Engineer: We have a 69-residue minibinder and its target, an RNA polymerase sigma factor, or possibly one domain of it.

Target: MYTIPGTVSDAAAADLLGRAKSGEREAFEQLIGPLIEPGYHIAFGIMRDRQEAEDAVQEAALTAWRKIGQLREESSARAWFFKIVVNRSRMQRRGPWHSVIRLPDLDVVGRWNEERTARTLDLRTAVRELAENDRLLLFLHYGLDLPLEEVAPVVGLSPAGTKTRLYRVLKRLRPVLAESEGSIPWK

Starting binder: SREEFLRRLLARLRRHFPEGYRILLRFLRRNPNPTAAQVARVISSAPDVSDEDKTGFRIMVYIHLDENQ

Modelled complex:
């Protein structure tokens, strides 16, 4: 299995795309439906709020429905949809309520995180300290198994630029992972 | 799920790293419920995977297996 579970084959995707462009809602749902959960994880990585991420993916799905006619048959539906999710998430993050989220009682929500922290703190901290676009790059490529050609438009880089950026990020993370496993440090 | 992730990991190795693929497949046949650390260590021993790609695979393994779940 080389794709996200529940995704369709290339031939099936082309048929669904054609039918979705004709206005068939069921074909659109079959094409985009498997992308909703991965899309949520992308949105959450940007927004860091469960409800905001759910709302952003829901709005991205509506946008995708309205714009499906613009998607070319040779283009990746998942990269296209994920780009819409990223754009929506960033747009909504700049809204007024996002700027006011600084609550003293966020400790109640964070209580669940305290019980999960011990084994992954160094890696989680290092990833959290990466620029947002670098975290997105890693998640698309390693979390969702997208080839770099599909990652590039989502992160707003050329394919060559995406590869260069990826290996720069990997170099930065290498010492952290080596330290946690006792393996070879960076140079 | 773990099984689904391991299938995807094998498929990804098979596309670009045939020796790493064979080594991991052999290991999984003998260890069907490996830890993230075990999988990462096996991939780190693969002769056809660069240091950068080994780092990438460790990130992939941590994303999918690190919760001990």
């Amino acid at each position: 299995m080389y794709t996200i579970p529940g995704t369709v084959s290339d031939a099936a995707a082309a048929d669904l795309l054609g039918r979705a462009k004709s206005g068939e809602r069921e074909a659109f749902e079959q094409l985009i439906g498997p992308l909703i959960e991965p899309g949520y994880h992308i949105a959450f990585g940007i927004m860091r709020d469960r409800q905001e991420a759910e709302d952003a993916v829901q709005e991205a799905a509506l946008t995708a429905w309205r714009k499906i006619g613009q998607l070319r048959e040779e283009s990746s539906a998942r990269a296209w949809f994920f780009k819409i999710v990223v754009n929506r998430s960033r747009m909504q993050r700049r809204g007024p309520w996002h700027s006011v989220i600084r609550l003293p009682d966020l400790d109640v929500v964070g209580r669940w995180n305290e019980e999960r922290t011990a084994r992954t703190l160094d890696l989680r901290t290092a990833v959290r300290e990466l620029a947002e676009n670098d975290r997105l790059l890693l998640f698309l490529h390693y979390g969702l198994d997208l080839p770099l050609e599909e990652v590039a438009p989502v992160v707003g880089l050329s394919p060559a630029g995406t590869k260069t950026r990826l290996y720069r990020v990997l170099k930065r993370l290498r010492p952290v992972l080596a330290e946690s496993e006792g393996s070879i440090p960076w140079k | 799920s773990r099984e689904e992730f391991l299938r995807r990991l094998l498929a990804r190795l098979r596309r670009h790293f045939p020796e790493g693929y064979r080594i991991l497949l052999r290991f999984l046949r003998r260890n069907p419920n490996p830890t993230a650390a075990q999988v990462a260590r096996v991939i780190s021993s693969a002769p056809d995977v660069s240091d950068e790609d080994k780092t990438g695979f460790r990130i992939m393994v941590y994303i999918h297996l690190d919760e001990n779940q």

How does the binder sit?

Analyst: Every structure and outcome here is a model's prediction, with no experiment behind it. The binder leans mainly on helix 4, where Thr55, Ile59, Met60, Tyr62 and Ile63 meet a greasy target surface that includes Leu123, Leu138, Tyr142, Leu170 and Leu177. From helix 1, Arg12 and Arg15 form salt bridges with the target's Asp145.

Engineer: What happens with lysine in place of Arg58, on the binder's helix 4?

Analyst: That variant outperforms the starting design in silico. Arginine rests against the target's Leu177 and Glu181 and hydrogen-bonds to the Leu177 backbone. Lysine gives up that bond, stays against Leu177 and forms a salt bridge with Glu181. The charge pairing may help, though the binder also repositions, losing Ile59's contact with Leu138 and His64's hydrogen bond to Gly143. This becomes the parent, the design that substitutions are made in and compared with.

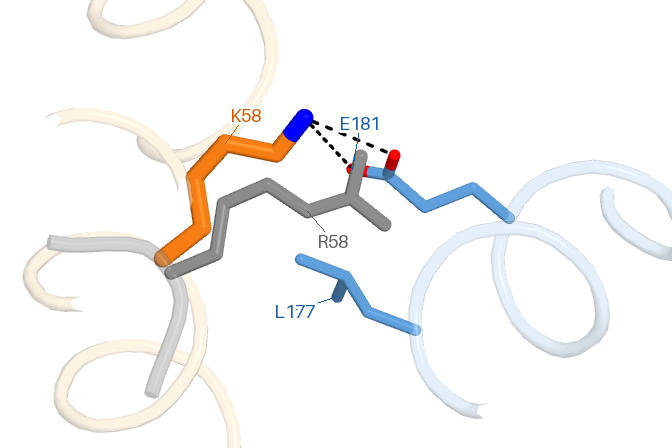
Lysine in place of Arg58 near the target's Leu177 and Glu181, with the old binder laid onto the new pose, the old side chain gray, the new one orange and target residues blue. Only one of the repeated predictions is pictured each time, with dashes for its possible hydrogen bonds; the description keeps to bonds found in a majority of the models.

Engineer: And alanine in place of Thr55, on the same helix?

Analyst: The predicted effect is negative, so threonine stays. It lies against the target's Leu170 and Arg174, whereas alanine only grazes those two and Leu177. The binder moves, gaining a salt bridge from Glu52 to Arg174 and regaining His64's bond to Gly143. These mixed changes don't settle the cause.

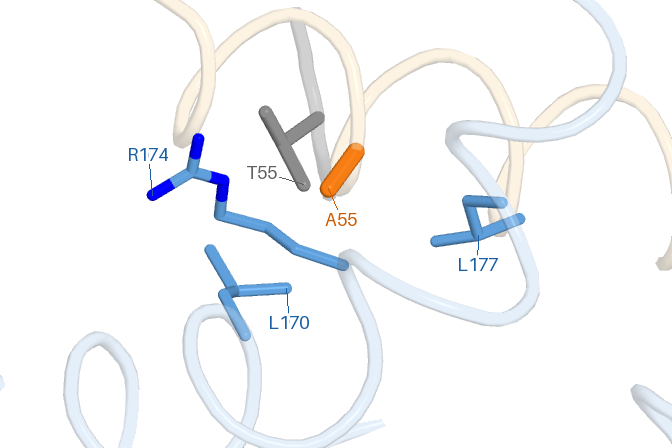
Alanine in place of Thr55, with the target's Leu170, Arg174 and Leu177.

Engineer: What about alanine in place of Ile23, in helix 2?

Analyst: It outperforms the parent in silico and takes over that role. Neither side chain keeps in touch with the target, so contacts don't explain the gain. The binder does settle differently, perhaps because the smaller residue changes how its own helices fit together.

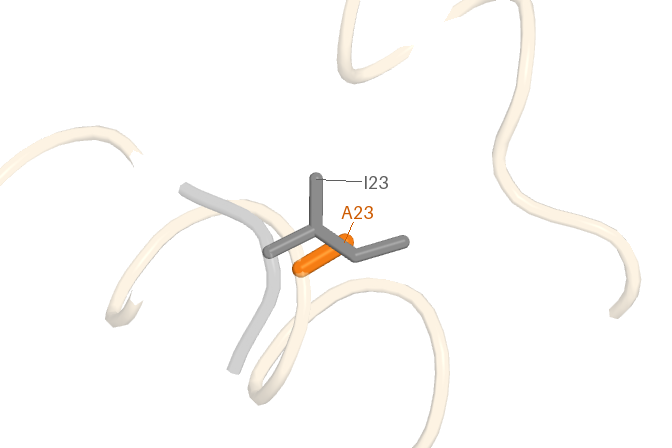
Alanine in place of Ile23, with no target residue near enough to draw.

Engineer: Suppose helix 1 has lysine in place of Leu6.

Analyst: The predicted effect is neutral, and the parent stands. Neither residue makes lasting contact with the target, which may be why trading a greasy side chain for a charged one matters so little.

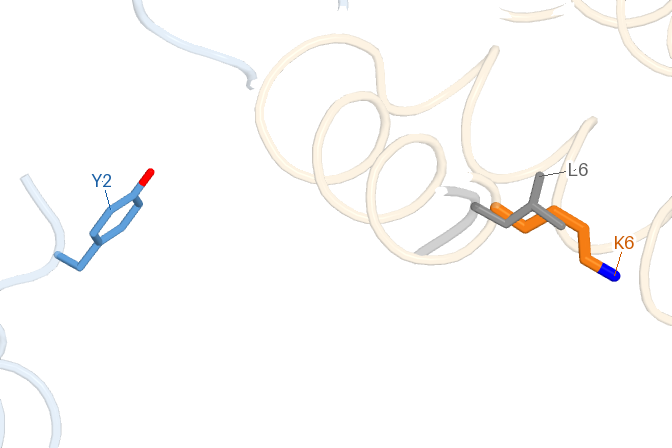
Lysine in place of Leu6, with the target's Tyr2.

Engineer: Next is leucine in place of Glu67, in the binder's tail.

Analyst: In silico it is level with the parent, so glutamate remains. Glutamate both lies against the target's Arg124 and forms a salt bridge with it. Leucine keeps only the nonpolar contact, suggesting that this bridge is dispensable.

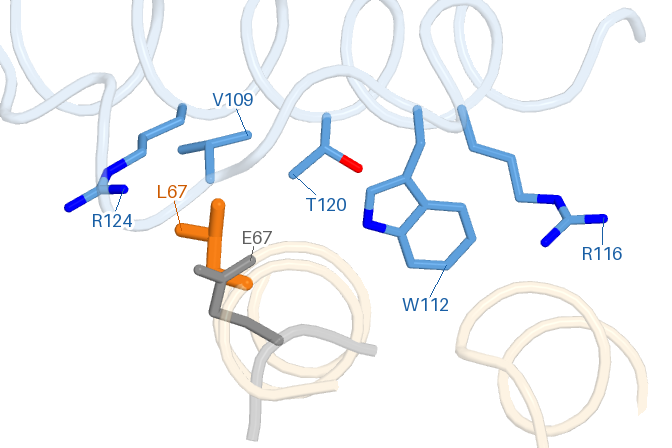
Leucine in place of Glu67, with the target's Val109, Trp112, Arg116, Thr120 and Arg124.

Engineer: How does leucine in place of Arg7 fare, back in helix 1?

Analyst: About as well as the parent, which we keep. Arginine has no stable partner on the target, while leucine reaches its Tyr2. Elsewhere, the bridge from the binder's Glu67 to Arg124 disappears. The changes may cancel, or both may be minor.

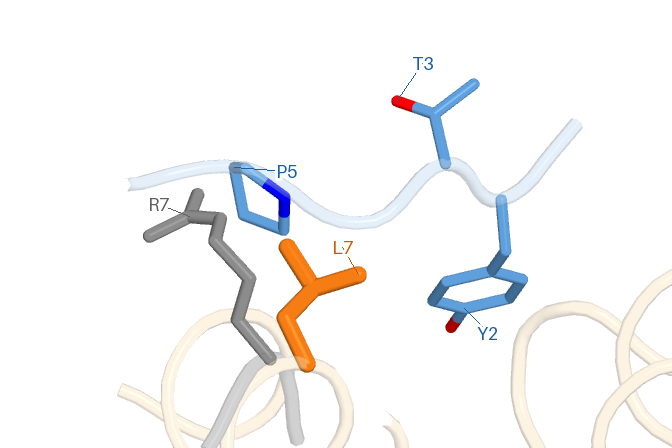
Leucine in place of Arg7, with the target's Tyr2, Thr3 and Pro5.

Engineer: What does serine in place of Thr55 do?

Analyst: The predicted effect is negligible, and threonine is retained. In this parent, threonine touches the target's Leu170 and hydrogen-bonds to Arg174. Serine merely brushes Leu170, Arg174 and Leu177, much as alanine does in the earlier parent. Thinner contact alone therefore seems not to explain alanine's setback.

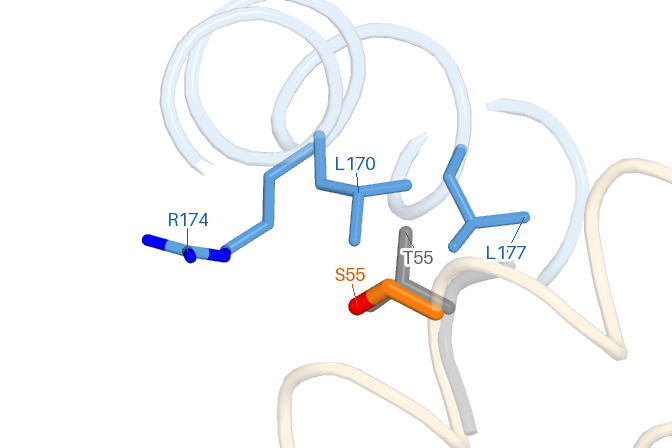
Serine in place of Thr55, with the target's Leu170, Arg174 and Leu177.

Engineer: And isoleucine in place of Leu6?

Analyst: It matches the parent in silico and isn't adopted. Leucine stays clear of the target, and isoleucine only skims its Tyr2. Together with the lysine variant, that suggests a tolerant position outside the main interface.

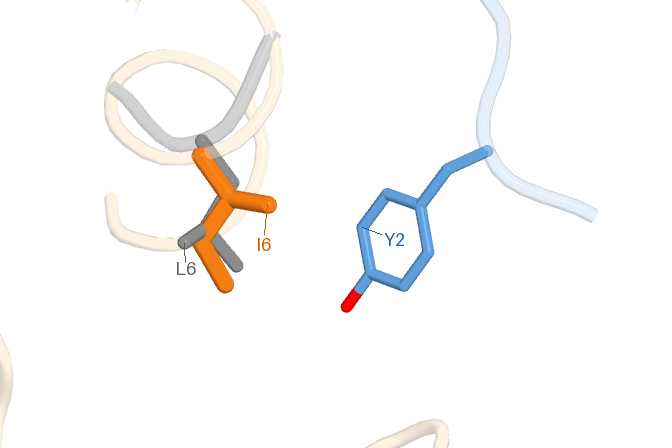
Isoleucine in place of Leu6, with the target's Tyr2.

Engineer: What comes of valine in place of Ile59, on helix 4?

Analyst: No real predicted change, so isoleucine stays. Both nestle against the target's Leu123 and Leu173, although with valine the binder shifts and its Glu67 loses the bridge to Arg124. A branched hydrophobic side chain one carbon smaller apparently still serves these leucines.

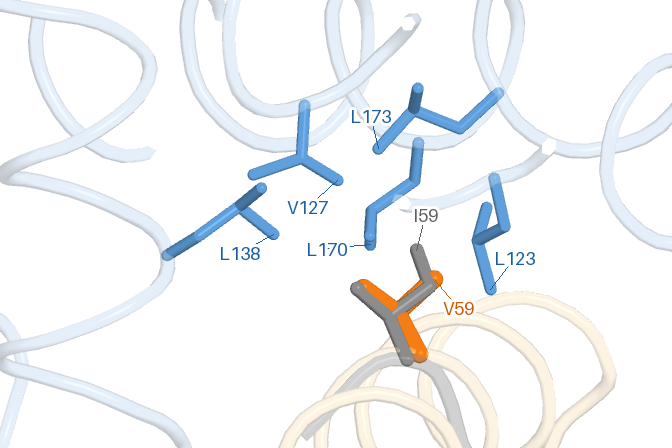
Valine in place of Ile59, with the target's Leu123, Val127, Leu138, Leu170 and Leu173.

Engineer: Consider methionine in place of Thr55.

Analyst: The predicted effect is again neutral, leaving the parent as it is. Methionine trades threonine's hydrogen bond to the target's Arg174 for broader contact across Leu170, Arg174 and Leu177. The binder adjusts its position, and its Glu67 bridge is lost. There seems to be room for a long, uncharged side chain, but no net reward.

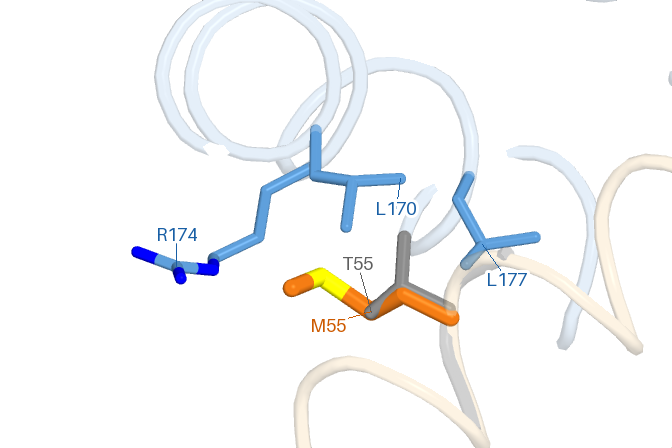
Methionine in place of Thr55, with the target's Leu170, Arg174 and Leu177.

Engineer: What about glutamine in place of Arg12, in helix 1?

Analyst: The predicted effect is positive, and this is the new parent. Arginine, by this stage, only rests against the target's Asp145. Glutamine keeps that contact and adds hydrogen bonds to Asp145 and the His141 backbone. Its shorter, neutral amide probably fits these partners better. The binder's Tyr62 also picks up contact with the target's Ile184.

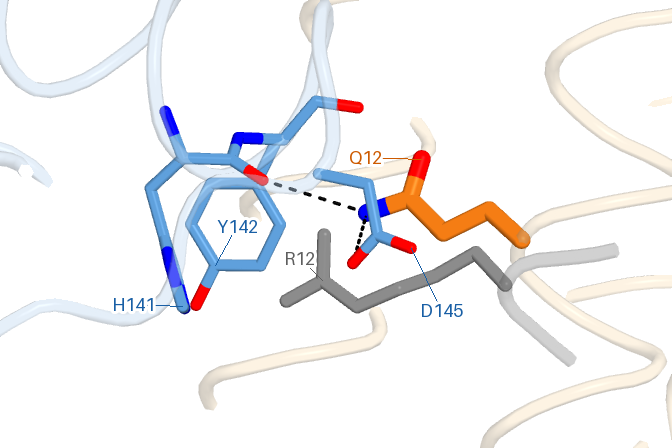
Glutamine in place of Arg12, with the target's His141, Tyr142 and Asp145.

Engineer: Now valine in place of Tyr62, on helix 4?

Analyst: It underperforms by a wide margin in silico, so tyrosine is kept. Tyrosine spans the target's Leu123, Leu177, Glu181 and Ile184 and hydrogen-bonds to Glu181. With valine, the model cannot place the binder reliably, so there are no new contacts to read. Valine may be too short for this site.

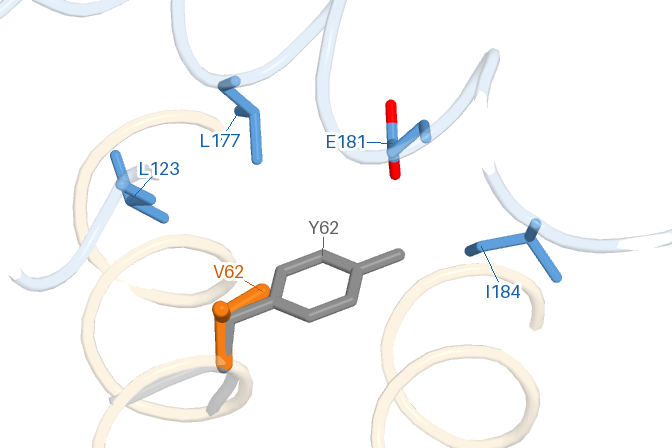
Valine in place of Tyr62, laid onto the parent's pose, with the target's Leu123, Leu177, Glu181 and Ile184.

Engineer: How about phenylalanine in place of Arg14, in helix 1?

Analyst: The variant ties with the parent in silico, and arginine remains. Neither residue holds on to the target, so the aromatic ring presumably finds nothing useful to cover.

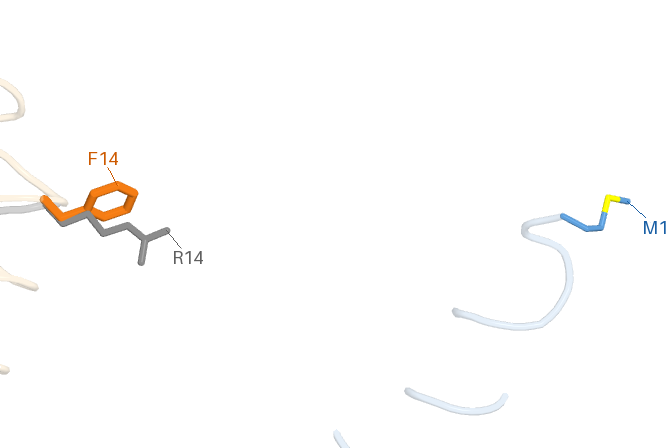
Phenylalanine in place of Arg14, with the target's Met1.

Engineer: And isoleucine in place of Tyr62?

Analyst: It performs on a par with the parent in silico, and isn't carried forward. Of tyrosine's partners, isoleucine retains only the target's Leu123, while the binder's Thr55 gains contact with Leu177. So neither the ring nor its bond to Glu181 appears essential. Isoleucine's extra carbon may supply reach that valine lacks, though that is a tentative reading of so large a gap.

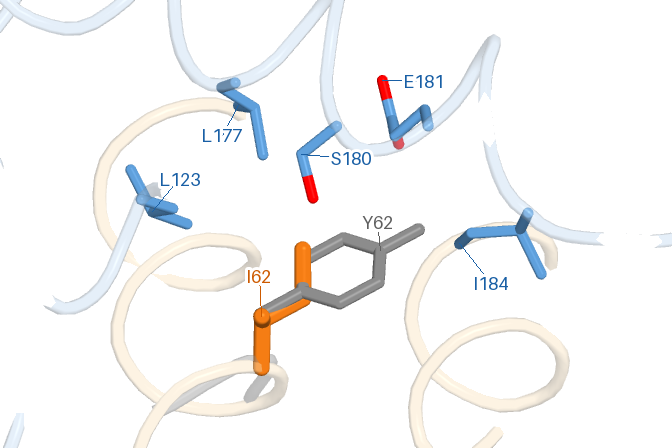
Isoleucine in place of Tyr62, with the target's Leu123, Leu177, Ser180, Glu181 and Ile184.

Engineer: What follows from glutamate in place of Gln12?

Analyst: A strongly negative predicted effect, so glutamine stays. Its amide bonds to the target's Asp145 and His141 backbone, whereas the glutamate variant yields no trustworthy arrangement. Glutamate has nearly the same shape, but it normally cannot donate hydrogen bonds and would put negative charge beside Asp145, a likely reason for the drop.

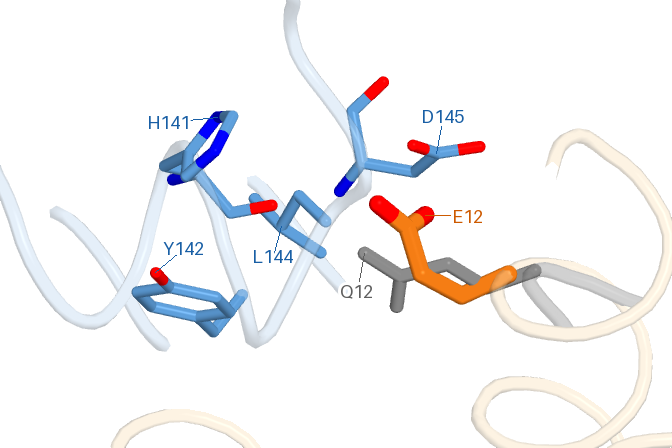
Glutamate in place of Gln12, laid onto the parent's pose, with the target's His141, Tyr142, Leu144 and Asp145.

Engineer: Take phenylalanine in place of Met60, on helix 4.

Analyst: That heavily underperforms the parent in silico and is set aside. Both residues touch the target's Leu138, Phe139, Tyr142 and Gly143, but with phenylalanine other contacts go. The binder's Gln12 loses its bond to His141, Tyr62 leaves Ile184, and His64 leaves Phe139. The rigid ring may disturb the surrounding fit where flexible methionine adapts.

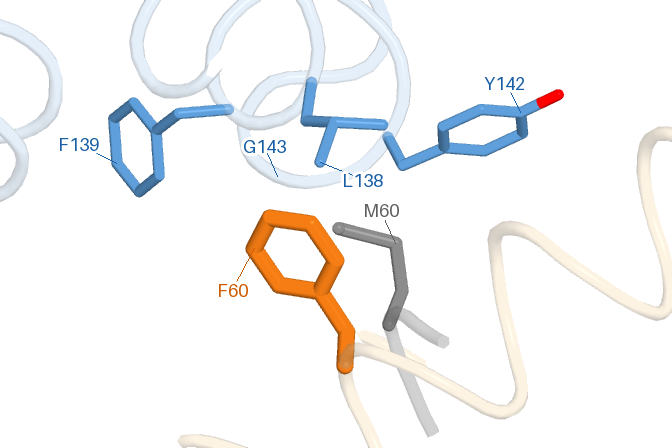
Phenylalanine in place of Met60, with the target's Leu138, Phe139, Tyr142 and Gly143.

Engineer: What about serine in place of Ala37, in helix 3?

Analyst: The prediction hardly moves, and we keep alanine. It touches the target's Ile184, which serine doesn't, and the binder's Tyr62 loses Ile184 as well. That target residue seems to contribute little.

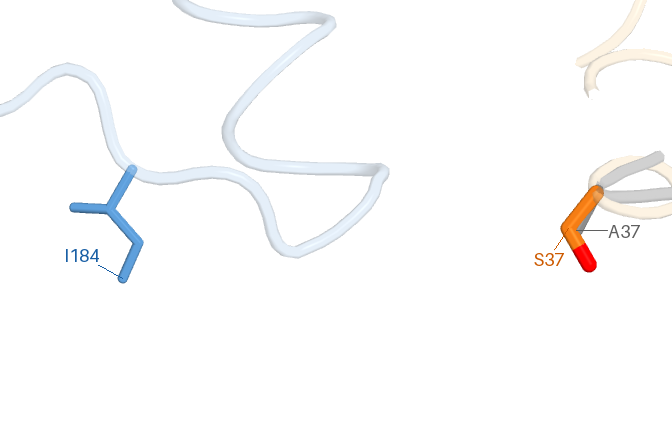
Serine in place of Ala37, with the target's Ile184.

Engineer: And arginine in place of Thr55?

Analyst: The predicted effect is sharply negative, so the parent is unchanged. Threonine sits against the target's Leu170. Arginine instead lies along Leu177 and Arg174, bringing two positive charges together. The binder's Tyr62 also loses its bond to Glu181, and His64 its contact with Phe139. Since methionine is tolerated in an earlier parent, repulsion is a likelier cause than length.

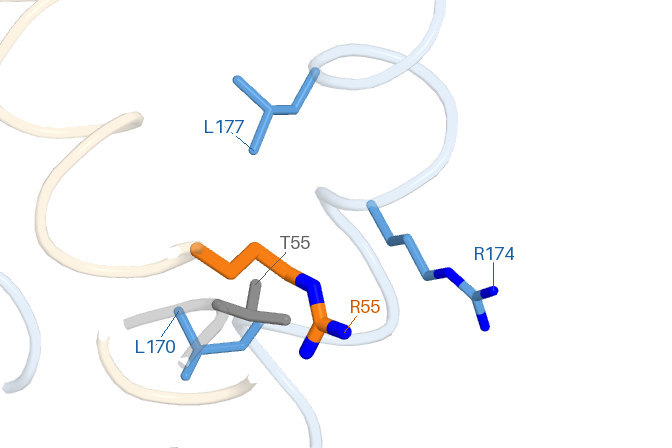
Arginine in place of Thr55, with the target's Leu170, Arg174 and Leu177.

Engineer: Which design comes out best overall?

Analyst: The one with lysine in place of Arg58, alanine in place of Ile23 and glutamine in place of Arg12. It far outperforms the starting design in silico, and its interface is predicted with confidence.

Final binder: SREEFLRRLLAQLRRHFPEGYRALLRFLRRNPNPTAAQVARVISSAPDVSDEDKTGFKIMVYIHLDENQ

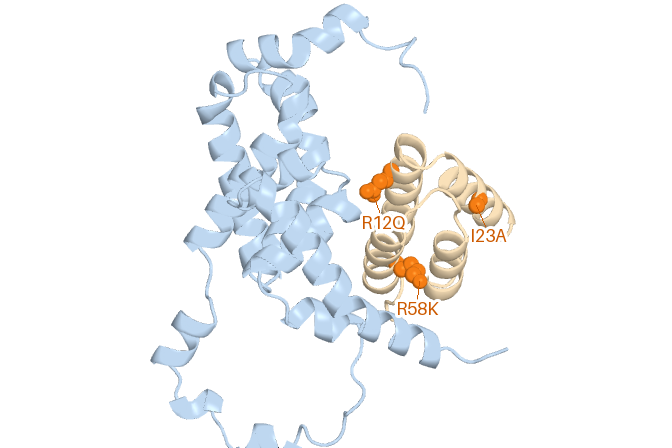
The whole final complex, with the target pale blue, the binder pale orange and side chains that differ from the start as orange spheres.

Engineer: So what does this target want from a binder?

Analyst: The predictions favor a hydrophobic face on helix 4 with well-matched polar partners around it. On the binder, that means flexible methionine at 60 against the target's Leu138, Phe139 and Tyr142, isoleucine or valine at 59 by Leu173, and tyrosine or isoleucine at 62 reaching Leu123. Position 55 accepts threonine, serine or methionine, and lysine at 58 pairs with the target's Glu181.

In helix 1, they favor a neutral hydrogen-bond donor, glutamine, at 12, joining the binder's Arg15 and His16 around the target's Asp145. Away from the interface, alanine is preferred to isoleucine at 23.

Above all, the predictions argue against like charges, with glutamate at 12 near the target's Asp145 or arginine at 55 near its Arg174. They also strongly disfavor phenylalanine at 60 and valine at 62 and, less severely, alanine at 55.